Target, a DUF2170 family protein from Pseudomonadota: MADYYSQCVVSPMLPLGDLTAAERLILCNVFESETENDELYLFAEIGRNSMIDLELPDIVAALPTSTERSVAADLLLGAIARLPDDQTVAGIDLDDRWIDILQEIVRRSPTLTFIAIETGFNCSKMRPDGFGGSALVITADSIDAMSTSQFIDEALALRLGTATKLSSKAGGTDA

Starting binder, a minibinder of 81 residues: SDELDEKIDYVNYFFWKYDHKLFDLKFRPLSPEAREMFEELRAMYRKLMREYRNIKEDELDELIEKIEEFLEKFKDLEKLI

Computed backbone of the complex, before any changes:
């Protein structure tokens, strides 16, 4: 049985004043985190969590006192709404919504113009698709991603032709 | 058993591959139907892995069947990868 890794780092460190309590609660459960000099470093040694468990007291403490909407606040409110009365741990399936949370932080921040995430993919067995990487760049008005696989595919298409039948990858690996 | 380990490896590989492949292709190519079905798969996976020391093979087989159903129903997703 192989081990599968999706290690990542988030850059730059985020000024704590740029995050709401809801955003900090969610992001610190999606990622591992360290706080230094009023900044938050987000990373993952094995992989980020697309699904998180939150304690109800922590959710209540992190909810905004205003009616303003955010992706993070909406996720917490939805989690409470779905939580049965006899349970105190709410599960949230974020999927990729942590990206939208980071973009809202960029939009509000007086100093951040972007957030970037670099991810390394590897597998403990030497599979043909067992390595790779990606970069994700978030600005106030854009979200751009590129992987090592996508870069290779695009470079081959550019250099070897654009015909759909000729775009087939040599030696592709089935899953 | 070796067969149980291979099934666990298949499931782990699926979630690892599709997590990073979705990000590679503008990370949100899924229709609402596909997103809902994939969310069900993640919920089943999370439940199974909470008890990783005592994984029940019938629950693992159910997840694998659902993964295969997803892949067959949304086979065009692999063209984007």
């Amino acid at each position: 049985m192989a081990d599968y890794y999706s290690q990542c780092v988030v850059s730059p460190m985020l000024p704590l004043g740029d995050l709401t309590a809801a955003e900090r609660l969610i992001l610190c459960n999606v990622f591992e985190s360290e706080t230094e000099n009023d900044e938050l470093y987000l990373f993952a040694e094995i992989g980020r969590n697309s699904m998180i468990d939150l304690e109800l007291p922590d959710i209540v403490a992190a909810l905004p006192t205003s009616t303003e909407r955010s992706v993070a606040a909406d996720l917490l409110l939805g989690a409470i709404a779905r939580l049965p009365d006899d349970q105190t741990v709410a599960g949230i399936d974020l999927d990729d919504r942590w990206i939208d949370i980071l973009q809202e932080i960029v939009r509000r921040s007086p100093t951040l113009t972007f957030i970037a995430i670099e991810t390394g993919f590897n597998c403990s067995k030497m599979r043909p698709d067992g390595f790779g990487g990606s970069a994700l760049v978030i600005t106030a008005d854009s979200i751009d991603a590129m992987s090592t696989s996508q870069f290779i595919d695009e470079a081959l298409a550019l250099r070897l032709g654009t015909a759909t039948k000729l775009s087939s990858k040599a030696g592709g690996t089935d899953a | 058993s070796d067969e149980l380990d291979e099934k666990i490896d298949y499931v782990n590989y699926f979630f690892w591959k599709y997590d990073h492949k979705l990000f590679d292709l503008k990370f949100r190519p899924l229709s609402p139907e596909a997103r809902e079905m994939f969310e069900e798969l993640r919920a089943m996976y999370r439940k199974l892995m909470r008890e990783y020391r005592n994984i029940k093979e019938d629950e693992l087989d159910e997840l694998i069947e659902k993964i295969e159903e997803f892949l067959e129903k949304f086979k065009d997703l692999e063209k984007l990868i």

The binder meets the target mainly through two helices joined by a short loop. Near the start of helix 1, the binder's I8 and D9 reach the target's first residues. D9 forms a salt bridge with the target's R127, and its side chain hydrogen-bonds to Y4 and to the backbone of A2. Next along the helix, N12, Y13 and W16 gather around Y4, and W16 also touches F121 and N122. Farther on, F23 lies against W98 and I99, and F27 against I143.

Helix 2 faces a different surface, rich in acid. Here the binder's R35, R42, R46 and R50 form salt bridges with the target's D53, D93 and D95. One binder residue, E39, sits close to D93 with the same charge, an unfavorable pairing.

Every gain, loss or lack of change described here is a computed estimate, not a measurement, and so are the structures. Each trial is compared with the parent, the best design so far.

### Trial 1: R28W

R28W, in the loop between the helices, is predicted to impair binding. In the parent, R28 has no lasting contact with the target. W28 does find one, against the target's Q150, but the binder's whole pose shifts as it does so. A likely reason is size: a bulky aromatic ring may be hard to fit here without disturbing the rest of the interface. The parent stays as it is.

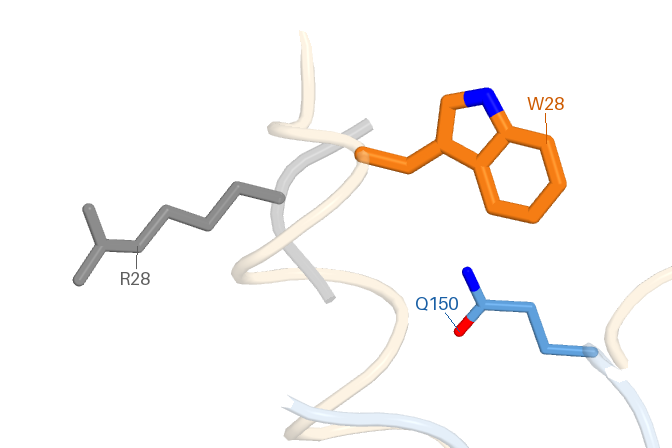
R28W beside the target's Q150, with the old side chain in gray, the new one in orange and the target in blue. Throughout, dashed lines are the polar contacts of just the one model drawn; the text follows the consensus of the predictions, so the two can differ.

### Trial 2: D19G

D19G, in helix 1, is predicted to be damaging. D19 only grazes the target's R48, and glycine, with no side chain, gives up even that. The larger changes lie elsewhere as the pose shifts. W16 and H20 each gain a hydrogen bond to S6, while F27 loses its contact with I143 and R42 its salt bridge with D95. The two losses perhaps outweigh the two gains. The parent is kept.

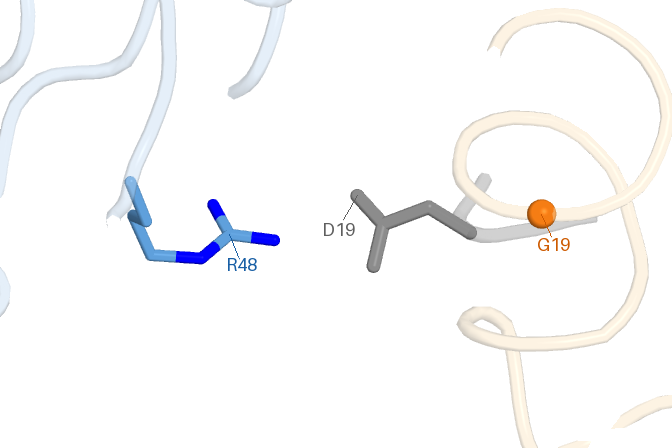
D19G near the target's R48.

### Trial 3: R28E + R35Y

R28E + R35Y, one edit in the loop and one in helix 2, is predicted to impair binding. E28 gains a salt bridge with the target's K169, a sensible pairing of opposite charges. Y35, however, loses the salt bridge that R35 makes with D95, and the pose moves. Together the edits remove two positive charges from a binder that faces many acids, which may be the cost, though the trial cannot divide the blame between them. Neither edit is carried forward.

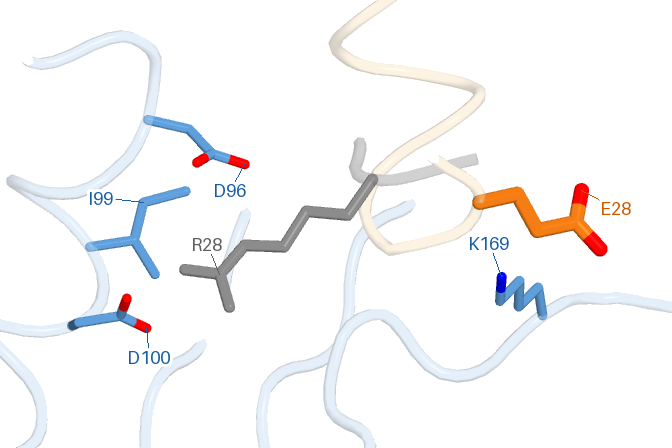
R28E near the target's D96, I99, D100 and K169.

### Trial 4: R28Q

R28Q, back in the loop, is predicted to be tolerated, with binding about equal to the parent's. R28 makes no lasting contact, and Q28 adds only a marginal one with the target's K165, although the pose shifts. Glutamine is polar and much less bulky than tryptophan, which may be why the site accepts it. With no gain to keep, the parent remains.

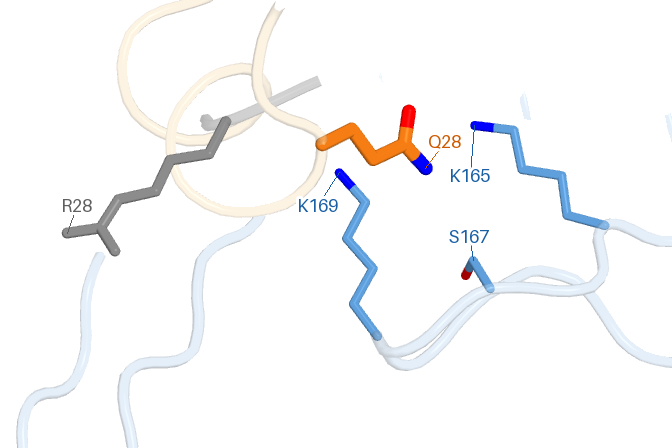
R28Q near the target's K165, S167 and K169.

### Trial 5: Y13F + F23M

Y13F + F23M, both in helix 1, is predicted to be neutral overall. F13 keeps the parent's contacts with the target's Y4, R127 and D129 but loses the hydrogen bond to D129, since phenylalanine has no hydroxyl. M23 stays on W98, leaves R48 and I99, and reaches L136 and A145 instead. As the pose shifts, W16 gains a hydrogen bond to S6, Y18 gains one to D95, and L22 meets D96. These gains may offset what is lost. The parent does not change.

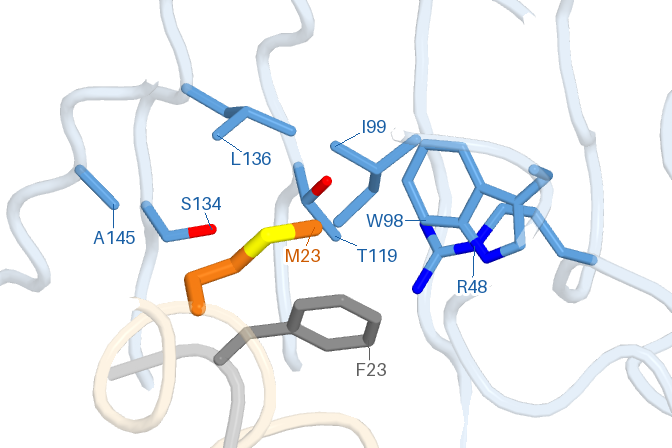
F23M among the target's R48, W98, I99, T119, S134, L136 and A145.

### Trial 6: I8L + Y13N

I8L + Y13N, again in helix 1, is predicted to impair binding. L8 keeps only a trace of I8's contact with the target's M1. N13 still touches Y4 but loses R127 and D129, including the hydrogen bond to D129. Nearby, D9 also loses its contact with Y4, and the pose shifts. Asparagine is smaller than tyrosine and has no aromatic ring, so it probably covers less of this surface, but the share owed to L8 is unknown. The parent stands.

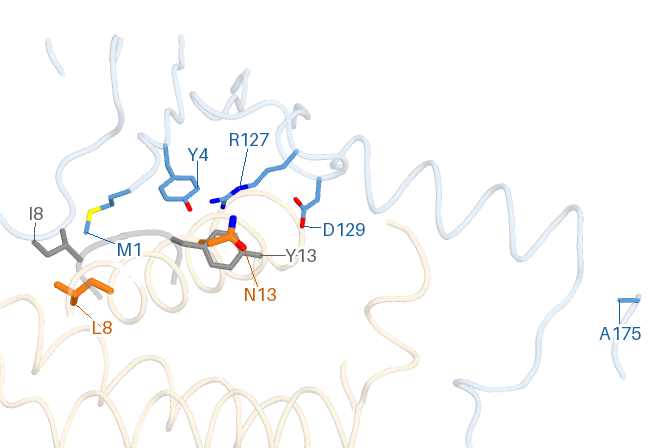
I8L and Y13N near the target's M1, Y4, R127, D129 and A175.

### Trial 7: R46L

R46L, in helix 2, is predicted to improve binding by a large margin. On paper this is surprising. R46 touches the target's M51 and forms a salt bridge with D53, whereas the uncharged L46 rests against D95. The pose shifts, and the binder's R53 now forms a salt bridge with D53, so that acid still has a positive partner. That replacement may help, but the listed contacts do not account for so large a gain. R46L is carried forward, and the design with L46 becomes the parent.

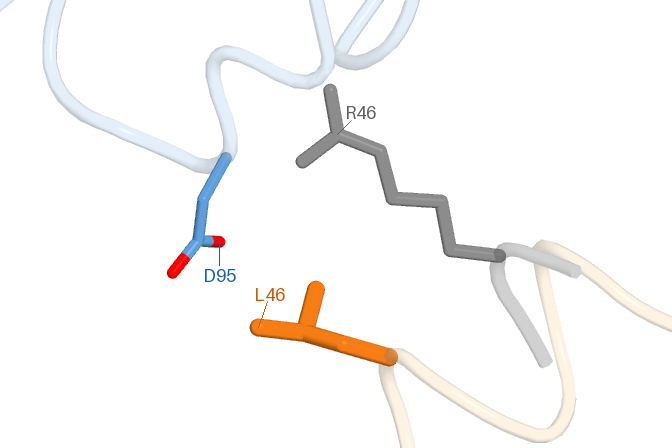
R46L near the target's D95.

### Trial 8: L46Y

L46Y, at the same helix 2 position, is predicted to be tolerated, with little change in binding. Y46 keeps the contact with the target's D95 and adds one with S50, and R50 gains contact with D93. Against this, F23 loses I99 and R42 loses its salt bridge with D95. Tyrosine's larger side chain reaches more of the target, but the losses elsewhere plausibly cancel the benefit. L46 stays in the parent.

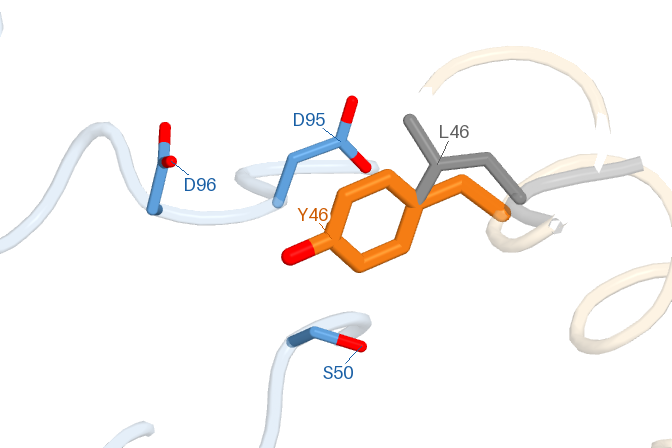
L46Y near the target's S50, D95 and D96.

### Trial 9: R28T + R42K

R28T + R42K, in the loop and helix 2, is predicted to improve binding. In this parent, R28 touches the target's Q150 and forms a salt bridge with D153. T28 gives up the salt bridge but hydrogen-bonds to Q150. D24 now also touches Q150 and hydrogen-bonds to it through its own backbone. K42 keeps R42's salt bridge with D95 but not the one with D96. The small, polar threonine may suit the polar Q150, yet the two edits came together and neither can claim the gain. Both are carried into the new parent.

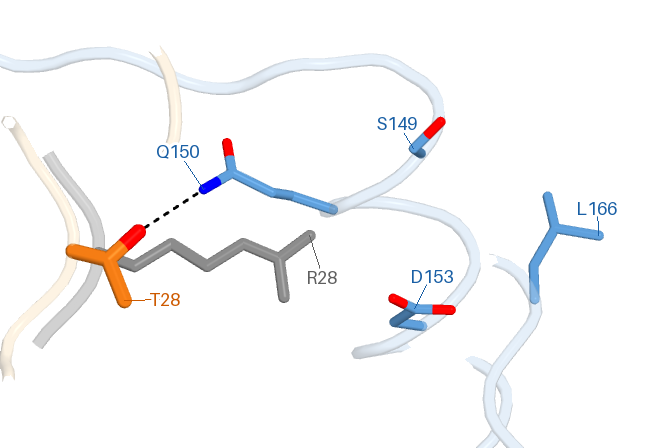
R28T near the target's S149, Q150, D153 and L166.

### Trial 10: Y13W + I81V

Y13W + I81V, in helix 1 and at the binder's far end, is predicted to leave binding about the same. W13 stays on the target's Y4 but loses R127 and D129, along with the hydrogen bond to D129. K17 trades its salt bridge with D129 for a hydrogen bond to that residue's backbone. V81 loses only a faint contact with K165. Tryptophan's aromatic ring can still cover Y4, which may be why the change is accepted. The parent is unchanged.

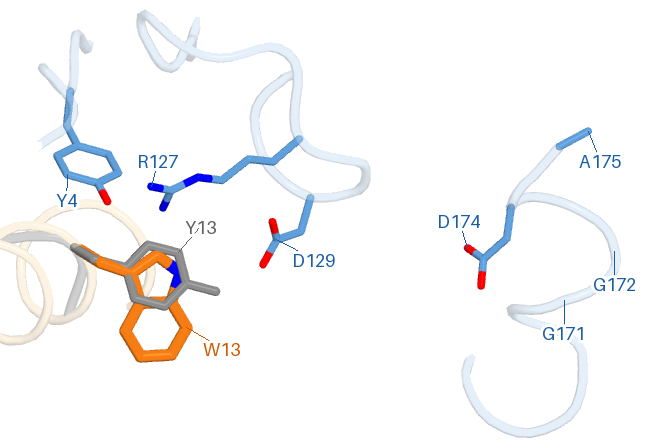
Y13W near the target's Y4, R127, D129, G171, G172, D174 and A175.

### Trial 11: K17Q

K17Q, in helix 1, is predicted to be tolerated. K17 forms a salt bridge with the target's D129, and Q17 replaces it with a hydrogen bond to the same residue. Y13 loses its contact with D129, while R50, over on helix 2, gains one with D93. Glutamine has no charge but is still polar, which is perhaps enough at this spot. The parent keeps K17.

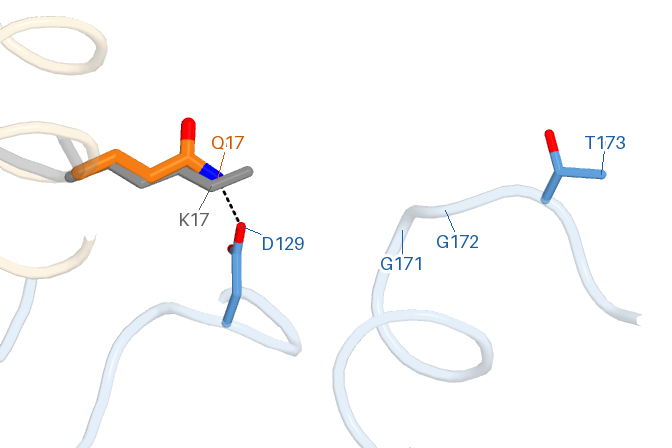
K17Q near the target's D129, G171, G172 and T173.

### Trial 12: L46R

L46R, which returns arginine to position 46 in helix 2, is predicted to improve binding. L46 does no more than rest against the target's D95. R46 keeps that contact, forms salt bridges with D93 and D95, and hydrogen-bonds to S50 through both its side chain and its backbone. K42 regains a salt bridge with D96 and now touches D95 too. A long, positive side chain is a natural match for paired acids. The starting arginine met D53 instead, so the same residue is doing a different job in this pose. L46R is carried forward in a new parent.

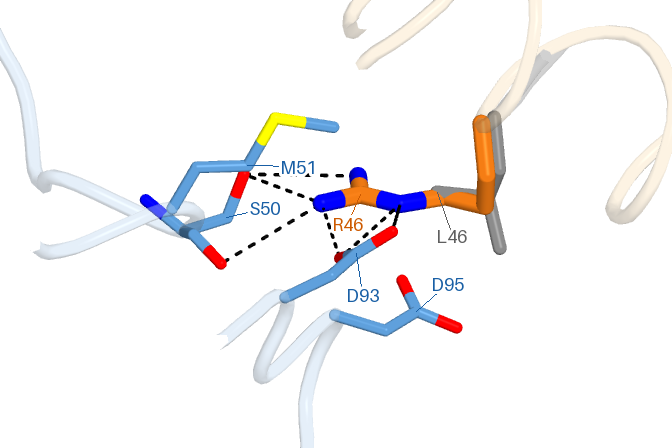
L46R near the target's S50, M51, D93 and D95.

### Trial 13: R35K

R35K, in helix 2, is predicted to be neutral. In this parent neither R35 nor K35 has a lasting contact with the target, and the one recorded change is distant: H20 loses its hydrogen bond to S6. Lysine keeps the positive charge, so a small effect is unsurprising. The parent retains R35.

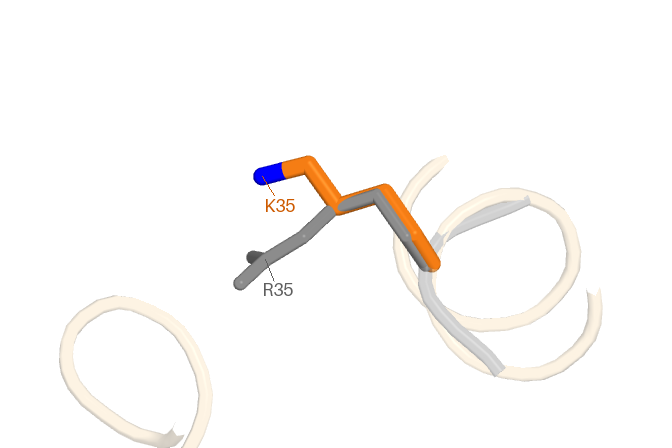
R35K, with no target residue close enough to be drawn.

### Trial 14: R53L

R53L, farther along helix 2, is predicted to be tolerated, although it removes visible contacts. R53 touches the target's M51, hydrogen-bonds to its backbone and forms a salt bridge with D53. L53 keeps only the contact with M51. Leucine and methionine are both nonpolar, and that match may make up for the lost polar contacts. R53 remains in the parent.

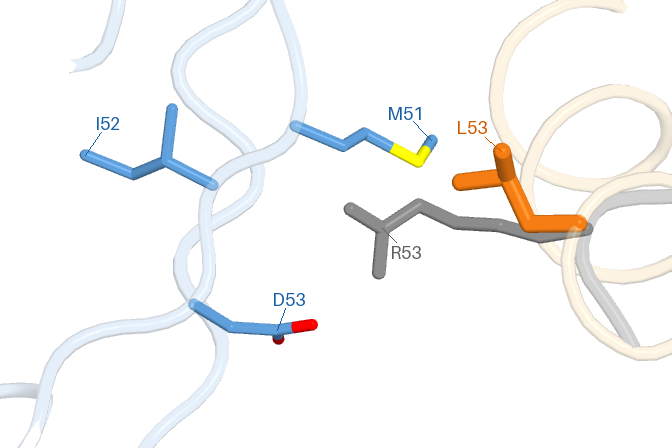
R53L near the target's M51, I52 and D53.

### Trial 15: I8T + D9Y

I8T + D9Y, near the start of helix 1, is predicted to impair binding. T8 loses I8's contact with the target's M1. Y9 still touches M1 and Y4, adds A2, and hydrogen-bonds to Y4 and R127, but it gives up the salt bridge with R127 and the hydrogen bond to the backbone of A2. Y13 also loses D129. Replacing a negative side chain beside R127 with a neutral one may explain part of the loss, though T8 could contribute as well. The parent holds.

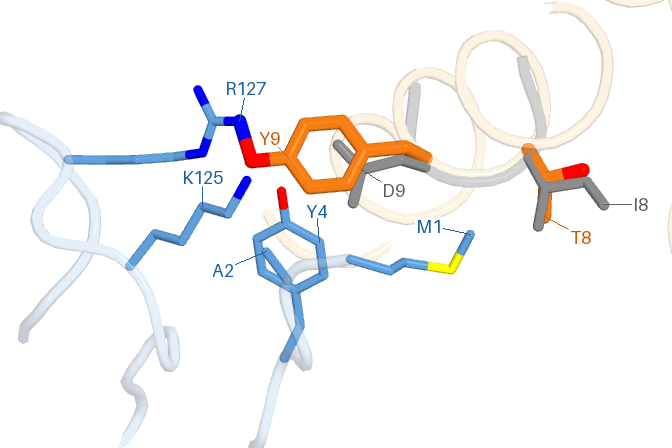
I8T and D9Y near the target's M1, A2, Y4, K125 and R127.

### Trial 16: F27L + R46P

F27L + R46P, one edit in each helix, is predicted to be severely damaging. F27 touches the target's I99, L136, I143 and A145, and L27 keeps only A145. P46 loses the salt bridges with D93 and D95 and the hydrogen bonds to S50, leaving slight contact with M51 and D93. K42 also loses its contact with D95 and its salt bridge with D96. The pair removes both nonpolar cover and charge pairing, a likely reason for the size of the drop, but the separate shares are unknown. Neither edit is kept.

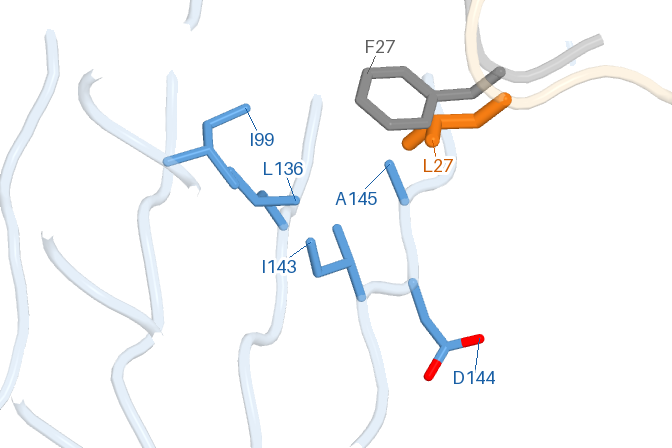
F27L near the target's I99, L136, I143, D144 and A145.

### The best design and what the target wants

The overall best is the parent set in trial 12, predicted to bind far better than the start: SDELDEKIDYVNYFFWKYDHKLFDLKFTPLSPEAREMFEELKAMYRKLMREYRNIKEDELDELIEKIEEFLEKFKDLEKLI

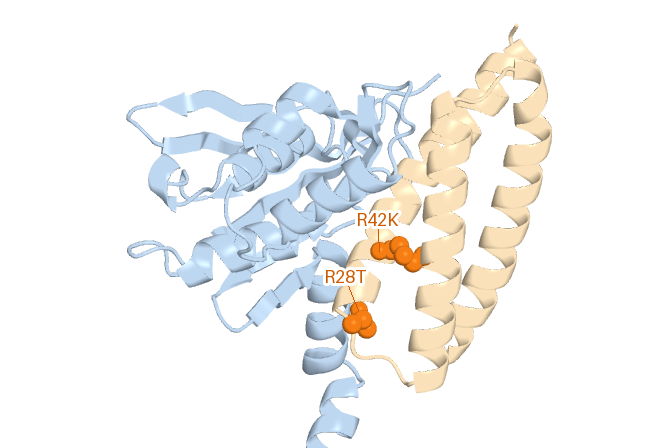
The whole complex, with the target in pale blue, the binder in pale orange, and the side chains that differ from the start as orange spheres.

It differs from the start only by R28T and R42K, because position 46 went from arginine to leucine and back. The contacts do not fully explain how so small a net change gives so large a predicted gain.

The predictions favor a binder with two distinct faces. On helix 1, position 13 does best with an aromatic side chain over the target's Y4: phenylalanine and tryptophan are tolerated, while asparagine appears in a losing pair. Keeping I8 against M1 and D9 beside R127 is the safer choice, though both were tested only alongside other edits. Position 17 accepts lysine or glutamine opposite D129. F27 fills a nonpolar patch formed by I99, L136, I143 and A145, and trimming it is risky, though that too rests on a paired trial.

On helix 2, positive side chains suit the acids D53, D93, D95 and D96. K42 and R46 carry much of this pairing, and R50 and R53 add to it. The rule is not strict: leucine at 46 was a large gain in the starting pose, and leucine at 53 is tolerated. Proline at 46 is best avoided, with the caution that it was tried only with F27L.

In the loop, position 28 favors a modest polar side chain near Q150. Glutamine is tolerated and threonine belongs to a winning pair, while tryptophan is predicted to hurt. Glycine at position 19 is also best avoided, even though D19 itself hardly meets the target. Contacts are a useful guide here, but a shift in pose can outweigh them.